# Designing a minibinder against an Enterococcus Nudix hydrolase domain-containing protein

The target is a Nudix hydrolase domain-containing protein from Enterococcus.

Target sequence: MEVKSFLVLIKKEETYAESSEKMKKAYAIIIRNGLILLVRRPGLPIWELPGGELFHDENERNGMKRLISEDLGLLSDIQDLIGIYTKEYMDDLTYVYKAKEVETQPQKPINSPVYSAANFFDIHNPPLNIHPDQKQQIKDYLSGNYPVRTRLKTWKWLFRLKKYIQLKRSSEE

Starting binder sequence: EELTEEEFIKKIAAMLLSALEVLSEVAKAEDAEGGFAEGGEAKPPEYTEEQKEQLPFVYLAYDLLPPETVEIIKEALREAIQ

In silico complex, binder last:
Amino acid sequence: MEVKSFLVLIKKEETYAESSEKMKKAYAIIIRNGLILLVRRPGLPIWELPGGELFHDENERNGMKRLISEDLGLLSDIQDLIGIYTKEYMDDLTYVYKAKEVETQPQKPINSPVYSAANFFDIHNPPLNIHPDQKQQIKDYLSGNYPVRTRLKTWKWLFRLKKYIQLKRSSEE
Amino acid sequence: EELTEEEFIKKIAAMLLSALEVLSEVAKAEDAEGGFAEGGEAKPPEYTEEQKEQLPFVYLAYDLLPPETVEIIKEALREAIQ
Repeated sequence: MEVKSFLVLIKKEETYAESSEKMKKAYAIIIRNGLILLVRRPGLPIWELPGGELFHDENERNGMKRLISEDLGLLSDIQDLIGIYTKEYMDDLTYVYKAKEVETQPQKPINSPVYSAANFFDIHNPPLNIHPDQKQQIKDYLSGNYPVRTRLKTWKWLFRLKKYIQLKRSSEE
Repeated sequence: EELTEEEFIKKIAAMLLSALEVLSEVAKAEDAEGGFAEGGEAKPPEYTEEQKEQLPFVYLAYDLLPPETVEIIKEALREAIQ
């Protein structure tokens, strides 16, 4: 009973989420001296592109510029759209942009109120602890064939594990 | 032998927990070297064979983490395995 009821609940929630307004996110590819900027958040041992959630009614390019300014302290021009990504079993809509630091100000050290680390990496040899979705987004940038519109794969068992944990923690004794 | 769905989910949780333990070691070393650099190239470490096998699963924790720390996620996975 528990497993079958759990699976029905997951499918119902997936259907509801697909009919709901998706959460919007934006991430930036920022290059200095041929190197790509990657960041880490506190408590998350994963490198990622800088970015985050957009406000509900926010223009995506303005939101990207805002996030770069607020989270990295950088002034930028938002250039090419690299792609728009959705993900299986997730309620998200992700924009990835190439962003260029404005040249009228000297480059400065990254100082961030939200990130615990920020480093520049060889774009062809990123760390292994980077999310595959963002690895694909970087690959799309390197291909020169953009913008793309892609539905990224999700391992359905991760989604089921997440729901299993939530159900187990919510009280069953 | 055939696994129930629950047994399979627990096996996945165990695999992810193992990957997060390995990842925590890598991240701790990265934090010890300082978090912010200007003008310099950061280079990934030479990974052990265990790290090469485990780290690609790290993305599985990504949607579990906000706003949780990795230690809270590890605890949740330990509970799921039982």

All structures and binding outcomes described here are computed predictions, and none has been measured in an experiment.

Round 1. Binder Ala27 to Lys, in the first helix, is predicted to bind more weakly than the starting design and is dropped. Either side chain rests on target Pro45, but several contacts between the same helix and target Trp155, Trp157 and Leu161 disappear. Target Arg40 lies nearby, so the added positive charge may be unwelcome here.

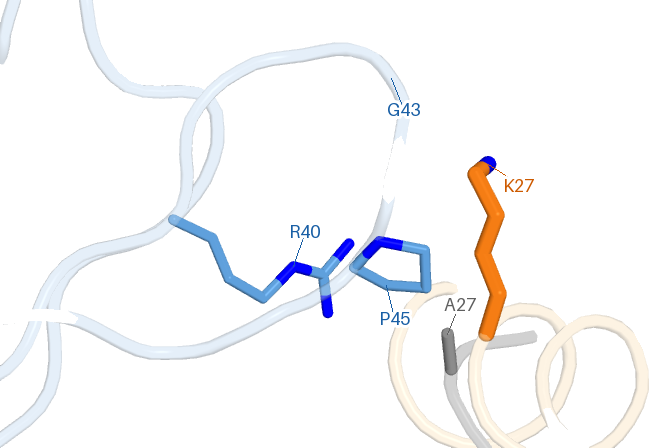
Binder Ala27 to Lys, with the old side chain in gray, the new one in orange, and target Arg40, Gly43 and Pro45 in blue. The close-ups each come from a single predicted structure, whose polar contacts are dashed; the description keeps to bonds found in a majority of the models.

Round 2. Binder Glu5 to Gln, Asp63 to Gly and Leu65 to Ile are together computed to be strongly unfavorable, and the starting design stays. The variant cannot be placed reliably on the target, so its contacts are unknown. Binder Glu5 had lain against target Trp157 and formed a salt bridge with target Arg160, which a neutral glutamine cannot do. Glycine may also loosen the second helix, but no one replacement can be singled out.

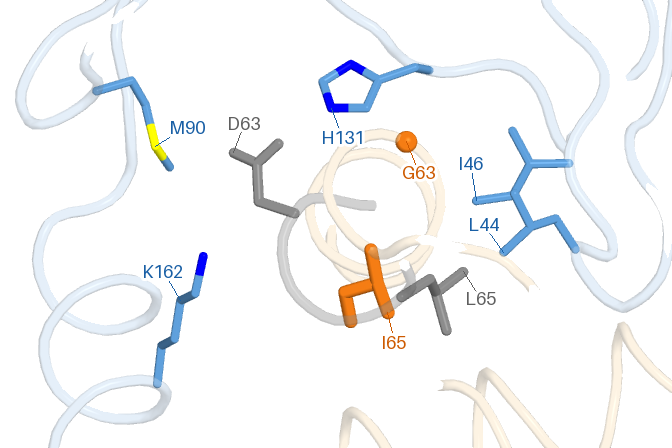
Binder Asp63 to Gly and Leu65 to Ile, laid onto the earlier design's pose, with target Leu44, Ile46, Met90, His131 and Lys162.

Round 3. Binder Ala27 to Asp leaves predicted binding about the same and is not kept. The aspartate still touches target Pro45 and adds a salt bridge to target Arg40. This neighborhood appears to accept a negative charge more readily than a positive one, although the new pairing may only repay the cost of stripping water from the carboxylate.

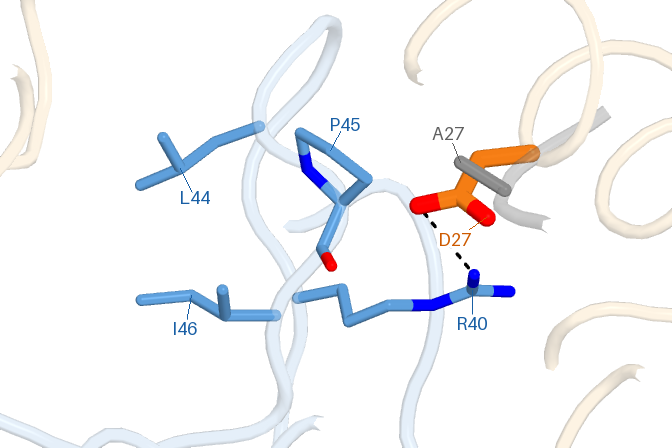
Binder Ala27 to Asp, with target Arg40, Leu44, Pro45 and Ile46.

Round 4. With Leu23 to Lys in its first helix, the binder is predicted to bind much more weakly, and the replacement is discarded. The leucine makes a nonpolar contact with target Pro45, whereas no trustworthy arrangement of the complex emerges for the lysine. A charged group is probably hard to accommodate against the proline ring.

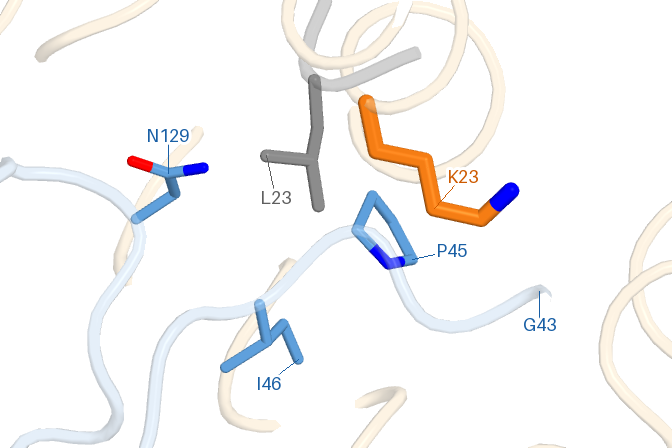
Binder Leu23 to Lys, superposed on the earlier design's pose, with target Gly43, Pro45, Ile46 and Asn129.

Round 5. Binder Glu30 to Lys, Ala76 to Asp and Glu79 to Pro are computed to be neutral as a set and are not adopted. Binder position 30 loses its salt bridge to target Arg40. In the third helix, binder Asp76 gains one to target Arg169, while position 79 gives up a backbone hydrogen bond to target Lys168. The gain and the losses may cancel, or each may matter little.

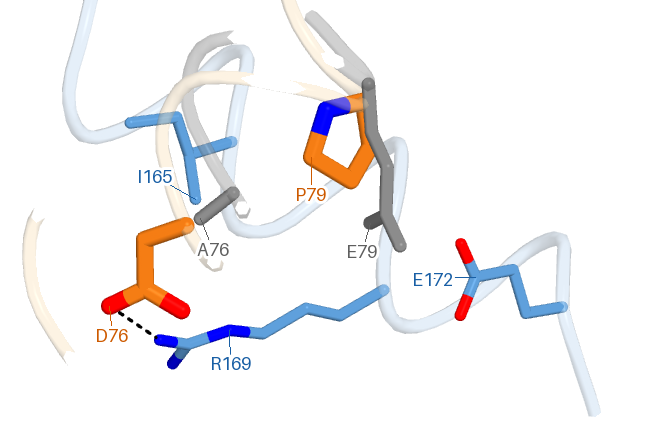
Binder Glu79 to Pro and Ala76 to Asp, with the old binder laid onto the new pose beside target Ile165, Arg169 and Glu172.

Round 6. Three replacements in the binder's first helix, Glu6 to Tyr, Phe8 to His and Leu23 to Phe, make no appreciable difference to predicted binding and are left out. The tyrosine preserves the hydrogen bond to target Tyr164 and also reaches target Val3. The histidine stays on target Trp157, and the phenylalanine on target Pro45. In this combination at least, binder position 23 accepts a larger hydrophobic group.

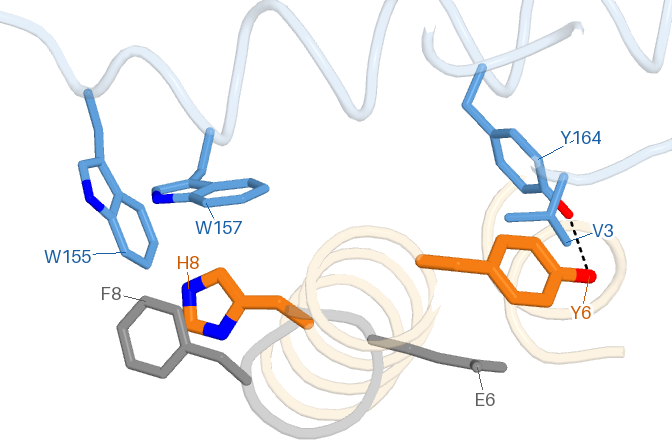
Binder Glu6 to Tyr and Phe8 to His, with target Val3, Trp155, Trp157 and Tyr164.

Round 7. Binder Pro67 to Asp is predicted to bind more tightly and becomes the best design so far. The proline, in the loop between the second and third helices, has no lasting contact with the target. The aspartate comes just within reach of target Lys25, Tyr27, Arg41, Gly52 and Glu53. Attraction to the lysine and arginine is a plausible reason for the gain, though the contacts are light and removing proline could also let the loop settle differently.

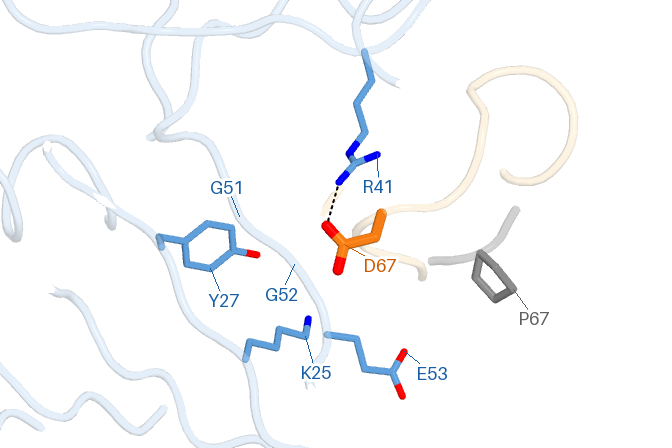
Binder Pro67 to Asp, with the old binder laid onto the new pose near target Lys25, Tyr27, Arg41 and Glu53.

Round 8. Binder Asp31 to Leu, in the first helix, is computed to be strongly unfavorable against the best design so far, so the aspartate stays. Asp31 forms a salt bridge with target Arg40 and hydrogen bonds with target Ser116 and the backbone of target Gly43. Leucine merely leans on the serine. Its similar branched shape offers no side-chain hydrogen bonding, and the loss of this polar network likely explains the result.

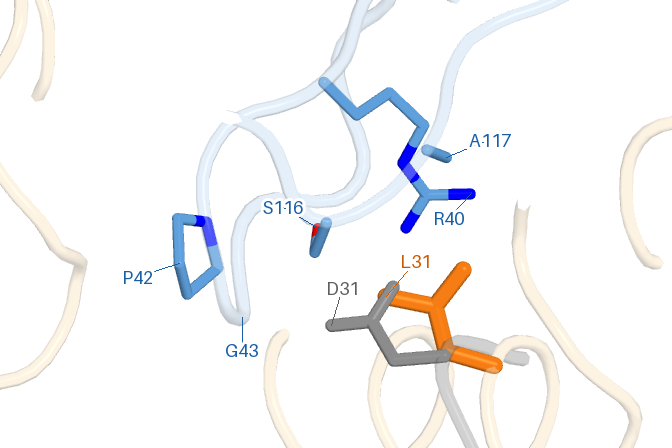
Binder Asp31 to Leu, with target Arg40, Gly43 and Ser116.

Round 9. Predicted binding is essentially unchanged by binder Phe8 to Glu, which is not carried forward. Both residues lie against target Trp157 from the first helix, as histidine does in round 6. This contact apparently does not require an aromatic ring.

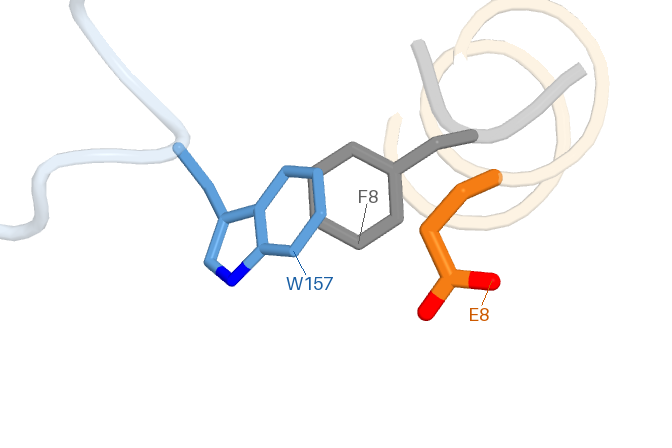
Binder Phe8 to Glu, with target Trp157.

Round 10. Binder Pro45 to Gln is computed to be favorable and joins Asp67 in the best design so far. The position lies in the long loop after the first helix, and neither residue makes a consistent contact with the target. The contacts do not explain the gain.

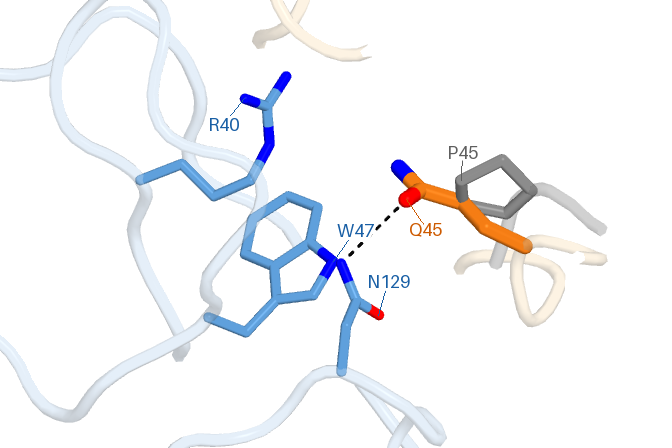
Binder Pro45 to Gln, with target Arg40, Trp47 and Asn129.

Round 11. A binder carrying Tyr59 to Phe, Ile72 to Asn and Glu79 to Leu is predicted to bind more tightly, and all three replacements are kept. In the second helix, Phe59 covers the same surface as the tyrosine, target Ile46 and Asn129 through Pro132, without the hydrogen bond to the backbone of target Ile130. In the third helix, Asn72 grazes target Arg169. Binder Leu79 lies along target Lys168 and Arg169, giving up a backbone hydrogen bond and a salt bridge but also removing a negative charge close to target Glu172. Relief of that repulsion may help, though the three effects cannot be separated.

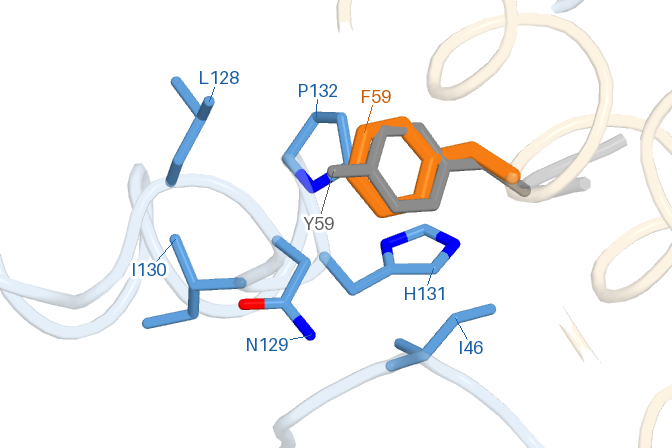
Binder Tyr59 to Phe, with target Ile46 and Leu128 through Pro132.

Round 12. Binder Leu60 to Ile, in the second helix, is computed to be neutral, and leucine is retained. Leucine touches both Trp155 and Leu158 of the target, while isoleucine reaches only the tryptophan. A hydrophobic contact with that ring may be enough here.

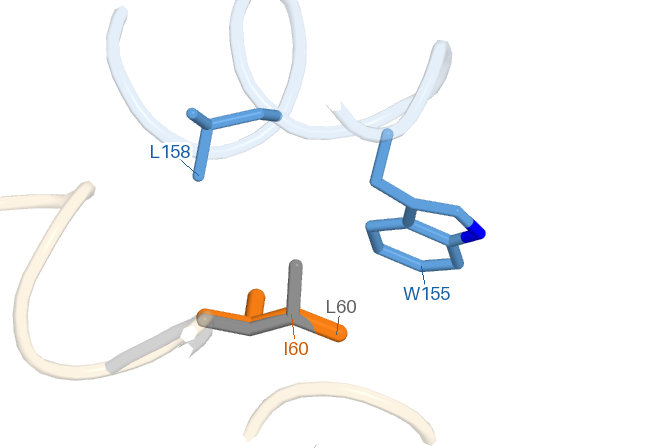
Binder Leu60 to Ile, with target Trp155 and Leu158.

Round 13. Binder Ile12 to Val, Ser24 to Ala and Leu55 to Asn are together computed to be unfavorable and are dropped. The shorter Val12 keeps target Trp157 but loses target Trp155, and Ala24 only skims target Gly43 and Pro45, as the serine does. In the second helix, Asn55 trades nonpolar contact with target Leu128 for a hydrogen bond to its backbone. Reduced hydrophobic contact is a reasonable explanation, but its source is not isolated.

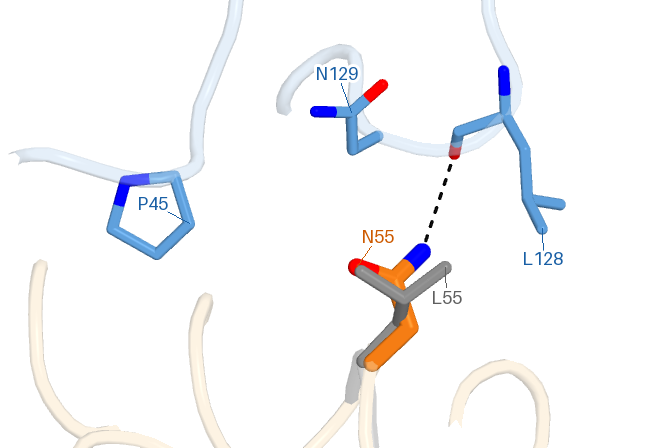
Binder Leu55 to Asn, with target Pro45, Leu128 and Asn129.

Round 14. With Glu6 to Asp, Tyr62 to Val and Leu64 to Phe, the binder is predicted to bind about as tightly as the best design so far, which stands. Asp6 keeps the hydrogen bond to target Tyr164. In the second helix, Val62 loses hydrogen bonds to target Arg41 and Glu48 but still sits against target Leu44, Ile46 and His131. Binder Phe64 holds target Leu161, Lys162 and Ile165 while losing target Leu158. The surviving nonpolar contacts may suffice, or the replacements may offset each other.

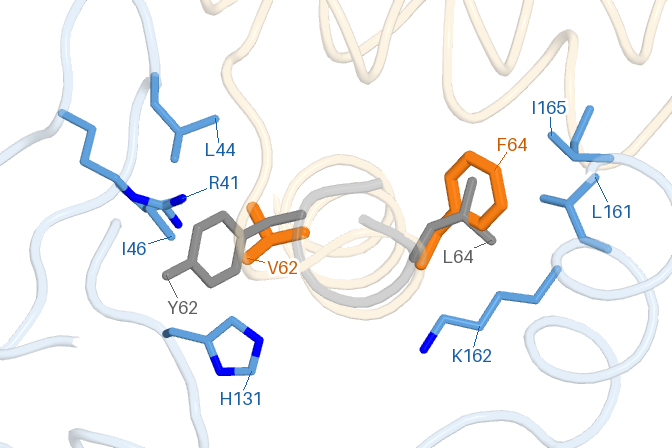
Binder Tyr62 to Val and Leu64 to Phe, with target Arg41, Leu44, Ile46, His131, Leu161, Lys162 and Ile165.

Round 15. Binder Ile12 to Asp has no clear effect on predicted binding and is not kept. Like valine, aspartate stays on target Trp157 and loses target Trp155, while binder Leu16 and Leu60 now meet target Trp157 and may compensate. This tolerance suggests that the decline in round 13 owes more to its other replacements, perhaps Leu55 to Asn.

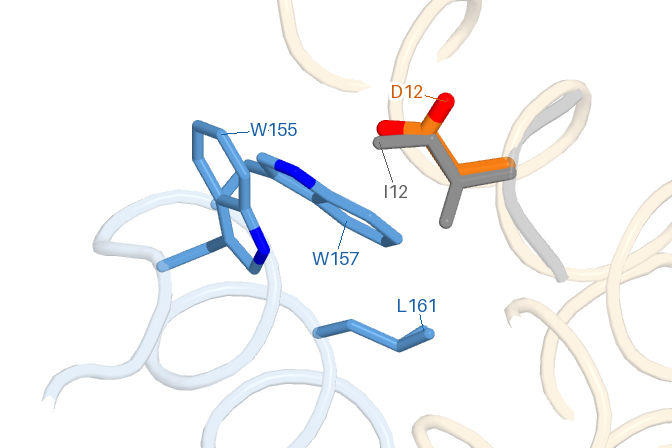
Binder Ile12 to Asp, with target Trp155, Trp157 and Leu161.

Round 16. On its own, binder Glu6 to Asp is computed to be neutral, and glutamate stays. The shorter side chain no longer lies against target Tyr164 but still hydrogen bonds to it. Glutamate, aspartate and tyrosine all make that bond, so side-chain length seems to matter little here.

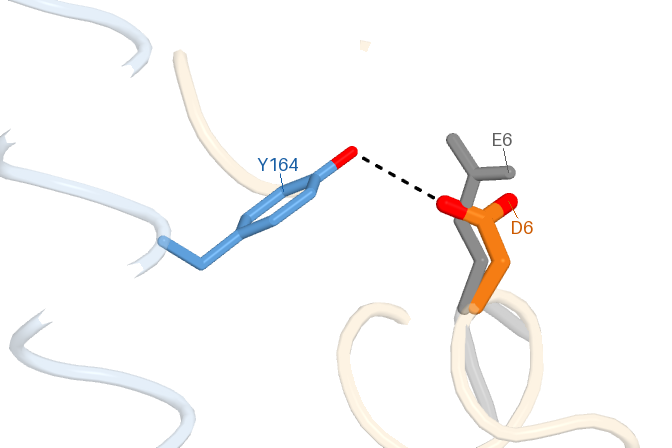
Binder Glu6 to Asp, with target Tyr164.

Round 17. Binder Phe36 to Ile, Val58 to Leu and Ala80 to Arg give a design predicted to bind far more weakly, and none is kept. In the long loop, Phe36 spreads over target Ile110, Asn111, Ser112, Ser116, Ala117 and Ala118, of which isoleucine misses the asparagine and both serines. Binder Leu58 touches target Pro45 and Ile46 just as valine does. In the third helix, Arg80 gains a hydrogen bond to target Tyr164 but puts a positive charge beside target Lys168. Both the lost ring and the repulsion are plausible causes, and neither is tested alone.

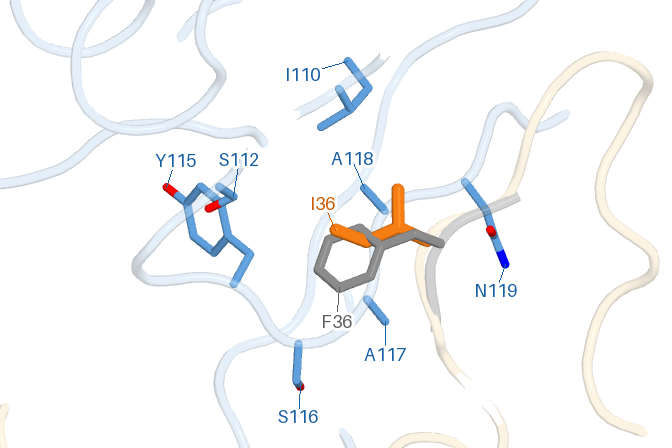
Binder Phe36 to Ile, with target Ile110, Ser112 and Tyr115 through Asn119.

Round 18. Binder Leu23 to Ile is computed to be unfavorable, so leucine remains. Isoleucine still meets target Pro45, but binder Ala27 loses touch with target Gly43 and Leu44, and binder Tyr62 no longer rests against target Arg41. Branching next to the backbone may shift how the helix sits on this target loop. That would fit the tolerance in round 6 of phenylalanine, which like leucine is hydrophobic and branches farther out.

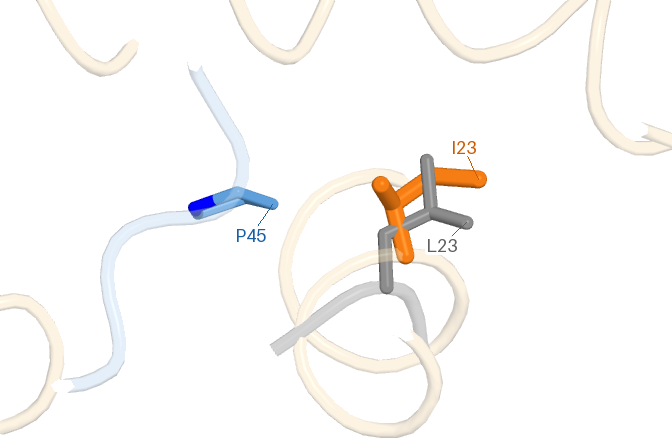
Binder Leu23 to Ile, with target Pro45.

The best design overall is the one from round 11, carrying Pro45 to Gln, Tyr59 to Phe, Pro67 to Asp, Ile72 to Asn and Glu79 to Leu. It is predicted to bind far more tightly than the starting design, and its interface is modelled with confidence.

Final binder sequence: EELTEEEFIKKIAAMLLSALEVLSEVAKAEDAEGGFAEGGEAKPQEYTEEQKEQLPFVFLAYDLLPDETVENIKEALRLAIQ

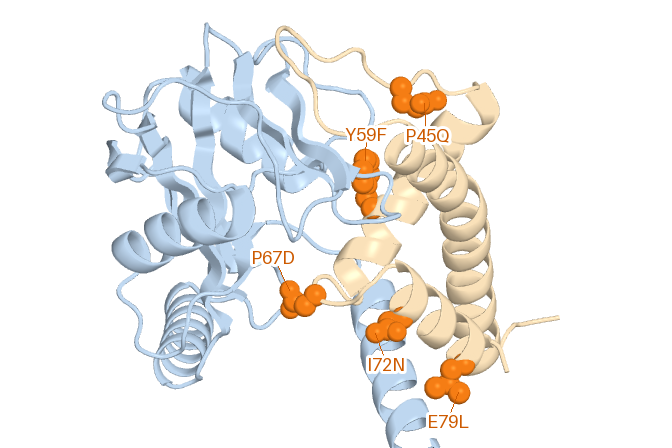
The whole final complex, with the target in pale blue, the binder in pale orange and the side chains that differ from the start as orange spheres.

The predictions favor a binder that meets the target's basic residues with acidic ones at particular sites. The clearest case is binder Asp31, which ties together target Arg40, Gly43 and Ser116. Binder Asp67 is also favored, and in the final model it forms a salt bridge with target Lys25. Glutamine is preferred to proline at binder position 45, for reasons the contacts do not reveal.

Among the nonpolar contacts, binder Leu23 on target Pro45 has the most direct support. Evidence from combined replacements also favors an aromatic ring at binder position 36 against target Ile110 and its neighbors, leucine at 55 against target Leu128, and the trio of binder Phe59, Asn72 and Leu79. Binder positions 6, 8, 12 and 60, which face target Trp155, Trp157 and Tyr164, accept single replacements with little predicted change.

The predictions argue against lysine at binder positions 23 and 27, isoleucine at 23, and a nonpolar side chain in place of Asp31. The replacement sets of rounds 2, 13 and 17 are also best avoided, although the harmful members of each remain uncertain.